The target is an HMA domain-containing protein from a Bacteroidota bacterium, possibly just one domain of it. Its site is a mostly helical surface bordered by loops, and the binder is a nanobody.

Target sequence: MKNKIIIIALLFSGFTSAFTNKSFASVIGGKEKAVIQTSAMCGECQEKIEGAVKILDGIKSVDLNLDNKKLTVVFNPTLISLAQIKTAISAVGYDADEVKANGEAYNNLPKCCKKDGHE

Starting nanobody: QVQLQESGGGLVQAGGSLRLSCAASGIKLENSFKAWYRQTPGKQRERIAIILGAGLALYVDSVKGRFTISRDDAKNTMYLQMNSLIPEDTAVYYCNLRDFAGHGFGNFWGRGTQVTVSS

Computed backbone of the complex, before any changes:
């Protein structure tokens, strides 16, 4: 385990050494924001990805930017994890950062949503 | 012309089990989000279980470990296995399909089936 002791003791002038990995985010008010790189290609992709995430418990907002394919999501981390959000995107056939699209779900996408079919 | 028909509801003693079925026609389950909702009098309809495209199942806390959502794509039917029923589970249960398969956003509901749990 590398570089991982992060102690959250900010009230004491920078005493922080509680080491968790890169997913350690500030959780204030049951609200967390994440940006997820997706493989979205078109408006139909946007509708499917946003729909899949929006239906999950704990999601406060979603916004997919088709220009850079990034999904911005605001969620309550006590109700749903970032990993579960990424799994939902994969389950409907799209990449979500390191989580690759489920192959069967990808194959069931319309042609306009596939890398070779969108022209 | 899309129709969803629930069955398997009824009266059951506390501690008992029921299996609800939802047969679909005019739509294929395999490319849809599949969910069960329930509604008690005077309250809004609430989602209790959902299957996302790749078989990811999510549950509200009140039914976790007692209810299991499943599907049989060959029969175009989804199920809700309800175990260890308590009187608070008394409600009208609805199946719901959300179709994202590239032909627009479809949101389809069954007529509901009553489940009554007596003590």
């Amino acid at each position: 385990m590398k570089n991982k002791i992060i102690i959250i003791a900010l009230l004491f002038s920078g005493f922080t050494s509680a080491f968790t990995n890169k997913s350690f985010a500030s959780v204030i008010g049951g609200k967390e924001k994440a940006v997820i790189q997706t493989s979205a290609m078109c408006g139909e992709c946007q509708e499917k990805i946003e729909g899949a995430v929006k239906i999950l418990d704990g999601i406060k907002s979603v916004d997919l930017n088709l220009d850079n394919k990034k999904l911005t999501v605001v969620f309550n981390p006590t109700l749903i994890s970032l990993a579960q959000i990424k799994t939902a995107i994969s389950a409907v056939g799209y990449d979500a950062d390191e989580v690759k699209a489920n192959g069967e779900a990808y194959n069931n996408l319309p042609k306009c949503c596939k890398k070779d079919g969108h022209e | 012309q899309v129709q969803l028909q629930e069955s398997g509801g009824g009266l059951v003693q506390a501690g008992g089990s029921l299996r609800l079925s939802c047969a679909a026609s005019g739509i294929k389950l395999e490319n849809s989000f599949k969910a069960w909702y329930r509604q008690t009098p005077g309250k809004q309809r609430e989602r209790i279980a959902i299957i996302l495209g790749a078989g990811l199942a999510l549950y509200v806390d009140s039914v976790k470990g007692r209810f299991t959502i499943s599907r049989d794509d060959a029969k175009n039917t989804m199920y809700l296995q309800m175990n260890s029923l308590i009187p608070e589970d008394t409600a009208v249960y609805y199946c719901n399909l959300r179709d994202f398969a590239g032909h627009g956003f479809g949101n389809f509901w069954g007529r509901g089936t009553q489940v009554t749990v007596s003590s």

Every effect on binding described here, like every structure, is inferred by computation and has not been observed. Numbering runs sequentially along each chain and follows no antibody scheme.

In the starting model, binder F33 in CDR1 rests on target A52, I55 and V92, while binder R47, I50 and R98 also meet target I55. CDR2 reaches target T87, A88 and A91, and F100 in CDR3 lies against target K48 and G51. Each trial mutates the current lead, meaning the best design so far, and is compared with it.

## Trial 1

Problem: What does F100R+A101P in CDR3 do to the starting design?

Solution: The pair is computed to be unfavorable and is dropped. Binder F100 leans on target K48 and G51, and A101 grazes target E44, K48 and P110, but the variant cannot be placed reliably. Arginine may be repelled by the target lysine, or proline may constrain the loop.

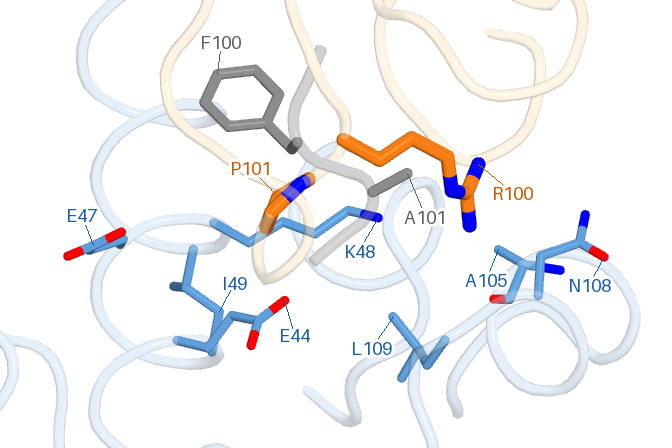
F100R+A101P laid onto the earlier pose near target E44, E47, K48 and N108, with old side chains gray, new ones orange and target residues blue. Only one of the repeated predictions is pictured each time, with dashes for its possible hydrogen bonds; a bond that most other predictions lack is treated as absent in the text.

## Trial 2

Problem: How does E30K+A101S fare, reversing a CDR1 charge and adding a CDR3 hydroxyl?

Solution: It is computed to be strongly favorable and becomes the current lead. Binder E30 has no steady partner, whereas K30 forms a salt bridge with target E104, and S101 trades alanine's glancing contacts for packing against target N108. The pose shifts, bringing binder N31 to target E104 and binder F33 to target A88. Charge complementarity plausibly helps, though neither mutation is tested alone.

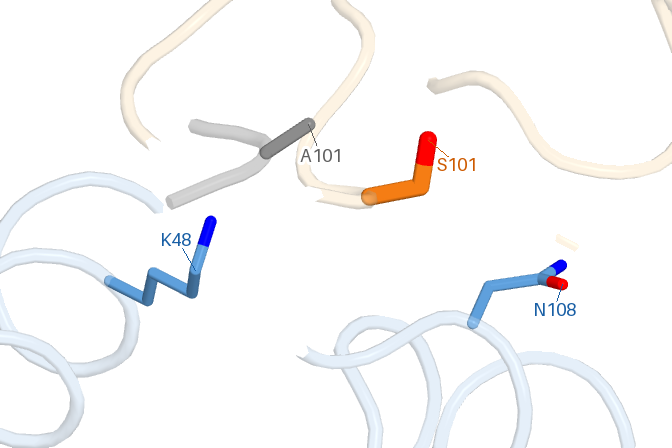
A101S beside target K48 and N108.

## Trial 3

Problem: What follows from L56G+F100I, in CDR2 and CDR3?

Solution: The result is computed to be unfavorable, so the current lead stands. Glycine gives up binder L56's packing on target Q84 and T87. I100 keeps the backbone hydrogen bond to target K48 and the contact with target V92, but exchanges target G51 and A52 for A91. As the pose moves, binder N31 and R47 lose their hydrogen bonds to the target. Either smaller side chain could be responsible.

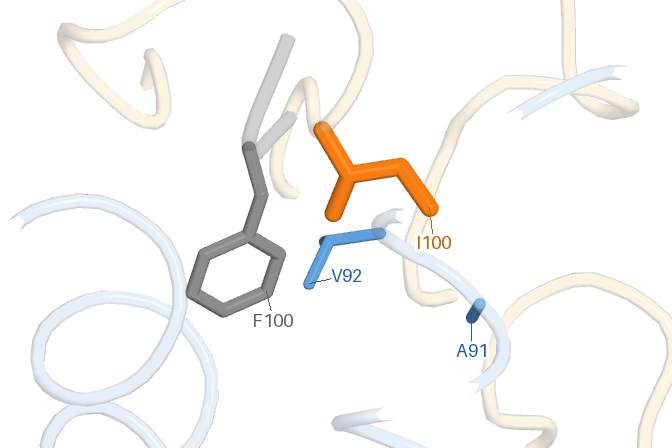
F100I with target A91 and V92, the old binder laid onto the new pose.

## Trial 4

Problem: F33L+G102W removes an aromatic side chain from CDR1 and adds one to CDR3. What happens?

Solution: This combination is computed to be strongly unfavorable and is discarded. Binder F33 covers target A52, I55, A88, A91 and V92, and the G102 backbone hydrogen-bonds to target K48 and N108. The variant has no trustworthy binding arrangement. Leucine may underfill the hydrophobic patch, or tryptophan may crowd a closely fitting loop.

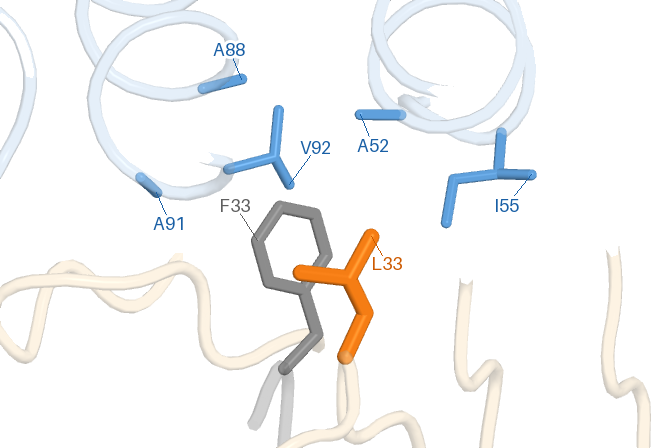
F33L among target A52, I55, A88, A91 and V92.

## Trial 5

Problem: What is the effect of F105I alone in CDR3?

Solution: F105I is computed to be strongly favorable and is carried forward. Phenylalanine lies against target E47 and K48, while isoleucine in this model keeps only the lysine. The contacts do not explain so large a gain, although a smaller hydrophobic side chain might let the loop settle better.

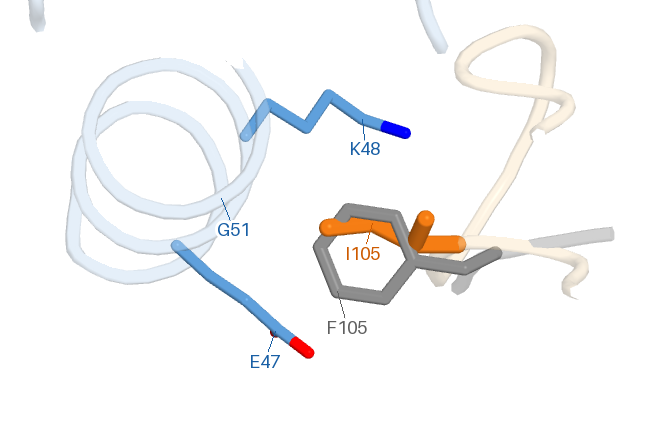
F105I next to target E47, K48 and G51.

## Trial 6

Problem: How does the design respond to two arginines, N31R+H103R, in CDR1 and CDR3?

Solution: Together they are computed to be strongly unfavorable, and neither is kept. Binder N31 hydrogen-bonds to target E104, but R31 rests on target N108 instead. Binder H103 hydrogen-bonds to target E44 and packs against it and target P110, whereas R103 only brushes that glutamate. A nearby acid evidently does not guarantee arginine a salt bridge.

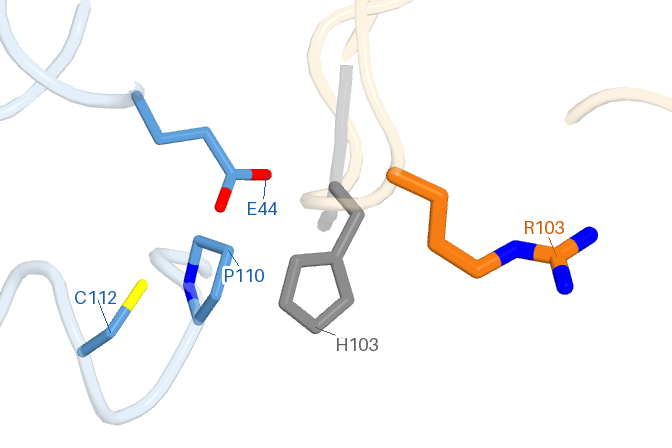
H103R near target E44, P110 and C112.

## Trial 7

Problem: What does N31L+G104R do in the same two loops?

Solution: The pair is computed to be favorable and joins the current lead. Binder L31 gives up asparagine's hydrogen bond to target E104 but lies against both target E104 and N108. Binder G104's backbone bonds to target E44 and K48 disappear, and R104 finds no steady partner. Binder F100 and G102 each lose a backbone bond too. Leucine's packing may compensate, but the contacts do not clearly account for the gain.

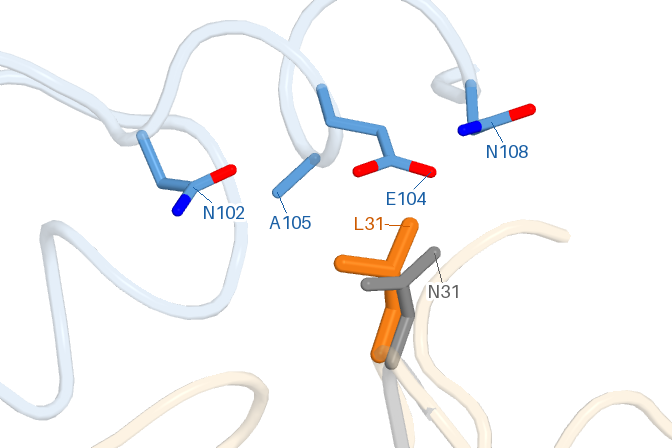
N31L beside target N102, E104, A105 and N108.

## Trial 8

Problem: F33W+G53A enlarges one residue each in CDR1 and CDR2. How does it compare?

Solution: Computed to be strongly unfavorable, it is set aside. W33 meets the same five target residues as F33, and A53, like glycine, only skims target A91. Binder K30 loses packing on target E104, as does binder F100 on target G51. The added bulk may push neighboring contacts out of place.

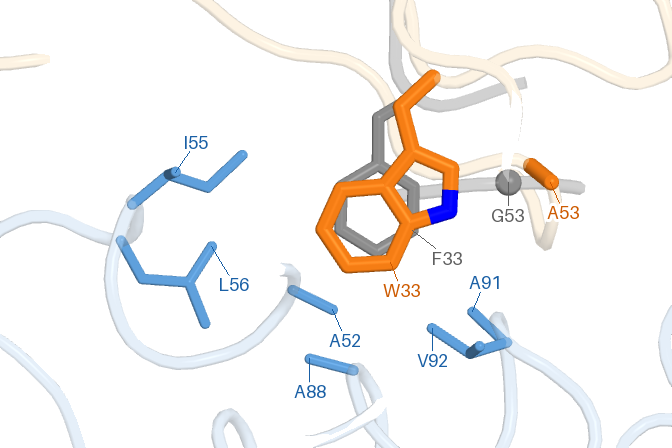
F33W+G53A with target A52, I55, A88, A91 and V92.

## Trial 9

Problem: What comes of R98L+F100M in CDR3?

Solution: This change is computed to be strongly unfavorable and is not adopted. L98 touches target I55, as arginine does. M100 retains target A52 and V92 and gains a backbone hydrogen bond to target K48, but lacks the ring's packing on target K48 and G51. A flexible chain may cover this helix less well than a flat ring.

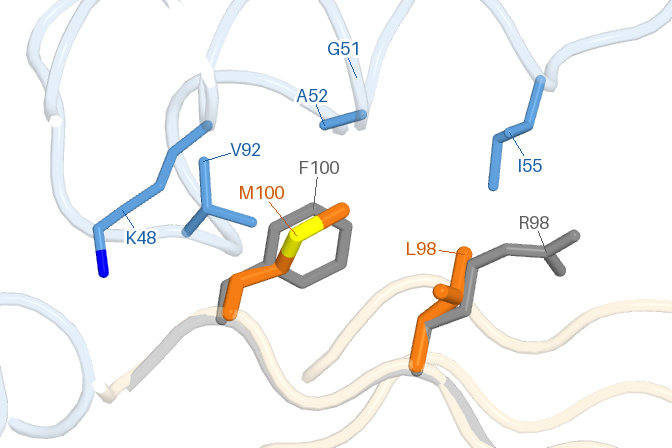
R98L+F100M against target K48, G51, A52, I55 and V92.

## Trial 10

Problem: What does R98L do by itself?

Solution: It is computed to be roughly neutral, and the current lead keeps R98. Leucine hardly reaches target I55, but binder R47 gains packing there and binder L52 meets target L56, perhaps making up the difference. This points to F100M, alone or in combination, as the likely source of the previous loss.

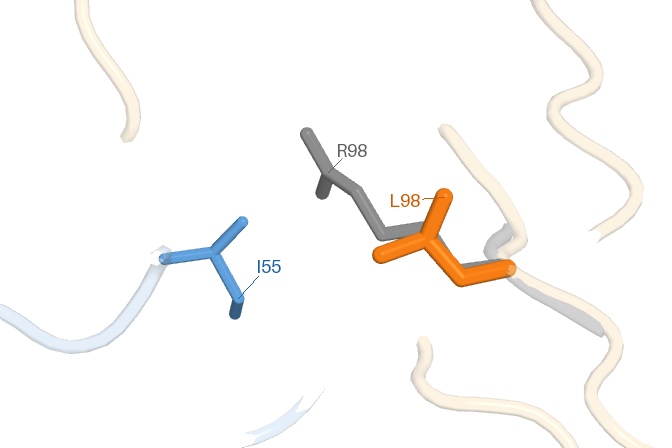
R98L beside target I55.

## Trial 11

Problem: How does G53S, adding a small polar side chain to CDR2, turn out?

Solution: Serine is computed to be unfavorable, so glycine stays. Where G53 grazes target A91, S53 hydrogen-bonds to its backbone, and binder L52 gains contact with target T87. These additions do not explain the decline. Stripping water from the hydroxyl or restricting the loop may cost more than the bond returns.

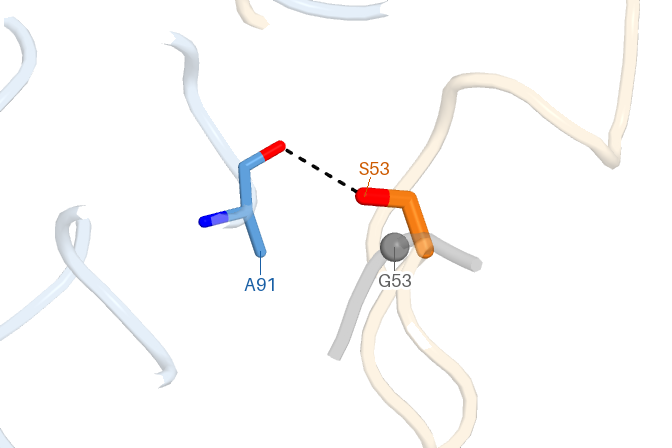
G53S next to target A91.

## Trial 12

Problem: What happens when I50Y puts an aromatic ring in CDR2?

Solution: The mutation is computed to be unfavorable and is left behind. Binder I50 has only slight contact with target I55, while Y50 reaches target L56 and D57 and hydrogen-bonds to the latter's backbone. However, binder F33 loses target A52, A88 and A91. New contacts at the edge seem to come at the expense of central packing.

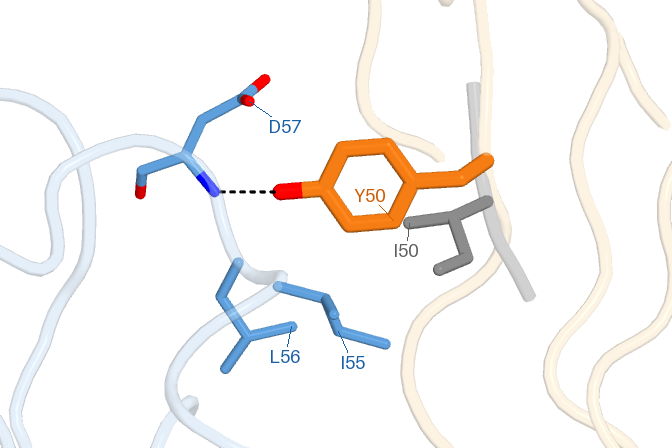
I50Y with target I55, L56 and D57.

## Trial 13

Problem: How does CDR3 fare with F100M+H103W?

Solution: The outcome is computed to be strongly unfavorable, leaving the current lead unchanged. Binder F100 spans target K48, G51, A52 and V92, and H103 engages target E44 and P110, but the variant finds no dependable pose. Both positions also change in earlier unfavorable pairs, and their shares cannot be separated here.

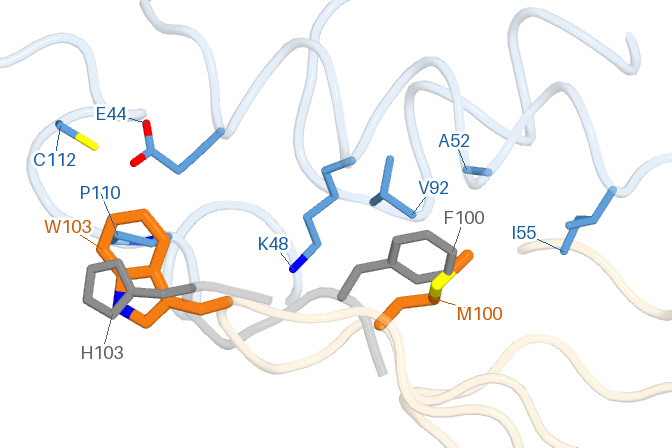
F100M+H103W near target E44, K48, A52, V92 and P110.

## Trial 14

Problem: What is the result of the single mutation F100K?

Solution: Lysine is computed to be strongly unfavorable, and F100 remains. With the ring that covers target K48, G51, A52 and V92 gone, the binder's placement becomes uncertain. A positive charge probably suits neither this largely nonpolar surface nor the target lysine. Every replacement tried here accompanies a loss, consistent with a need for the ring.

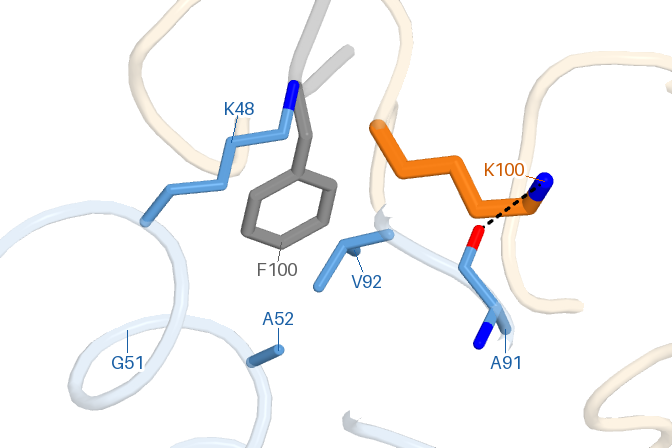
F100K among target K48, G51, A52, A91 and V92.

## Trial 15

Problem: F33E+I105V places an acid in CDR1 and trims a CDR3 side chain. What follows?

Solution: The two are computed to be strongly unfavorable and are rejected. E33 merely brushes target A52 and I55, abandoning most of phenylalanine's patch, and binder K30, L31 and F100 each lose some packing. In this comparison, I105 and V105 both meet target E47 and K48. The charge on a hydrophobic surface is therefore the likelier cause, though it is not isolated.

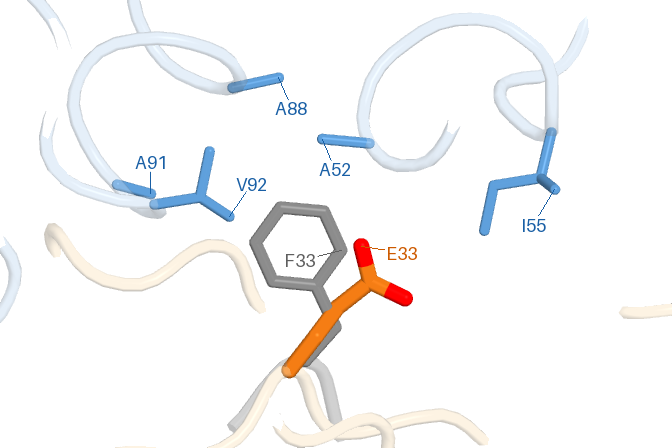
F33E facing target A52, I55, A88, A91 and V92.

## Trial 16

Problem: What does shortening two leucines with L31T+L58V do, in CDR1 and CDR2?

Solution: It is computed to be strongly unfavorable, so both leucines stay. Binder L31 lies against target E104 and N108, and L58 against target Q84, but their replacements scarcely reach those partners. Side-chain length appears to matter at one or both positions.

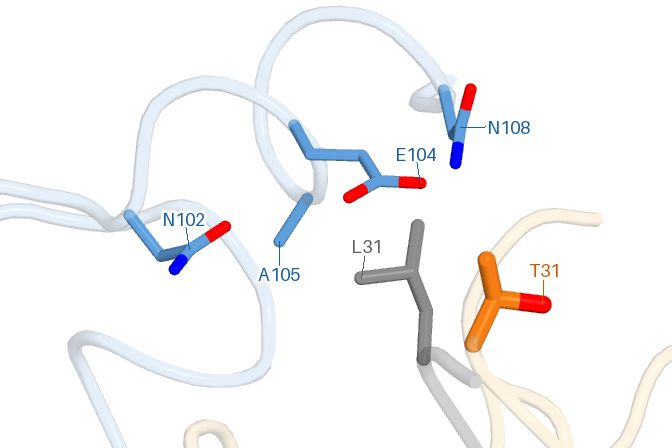
L31T beside target N102, E104, A105 and N108.

## The best design

The best design carries E30K+N31L+A101S+G104R+F105I. Relative to the start, it is computed to be strongly favorable, and its interface is predicted with confidence.

Final nanobody: QVQLQESGGGLVQAGGSLRLSCAASGIKLKLSFKAWYRQTPGKQRERIAIILGAGLALYVDSVKGRFTISRDDAKNTMYLQMNSLIPEDTAVYYCNLRDFSGHRIGNFWGRGTQVTVSS

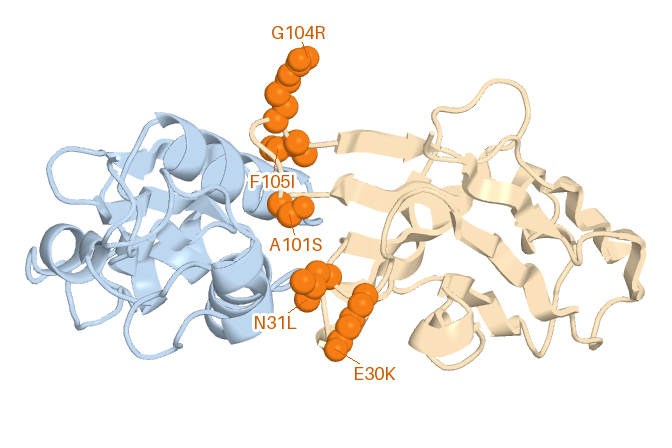
The whole final complex, with the target pale blue, the binder pale orange and side chains that differ from the start as orange spheres.

## What this target wants

The predictions favor two phenylalanines at the center of the interface: binder F33 over target A52, I55, A88, A91 and V92, and binder F100 over target K48, G51, A52 and V92. The evidence is more direct for F100, since F33 is only mutated in pairs.

Around them, the favored design sets positively charged K30 against target E104, leucines 31, 56 and 58 against the polar rim, small S101 by target N108, and hydrogen-bonding H103 at target E44. These choices rest on paired mutations. Single mutations support isoleucine over phenylalanine at binder 105, glycine over serine at 53 and isoleucine over tyrosine at 50, while 98 tolerates leucine. Framework R47, never varied, bonds to the backbone of target I55 and forms a salt bridge with target D57.

The predictions discourage charges on the hydrophobic patch, resizing the central rings, shortening the rim leucines and adding bulk that disturbs neighboring contacts. An extra hydrogen bond is no assurance of better predicted binding, especially when central packing is lost to make it.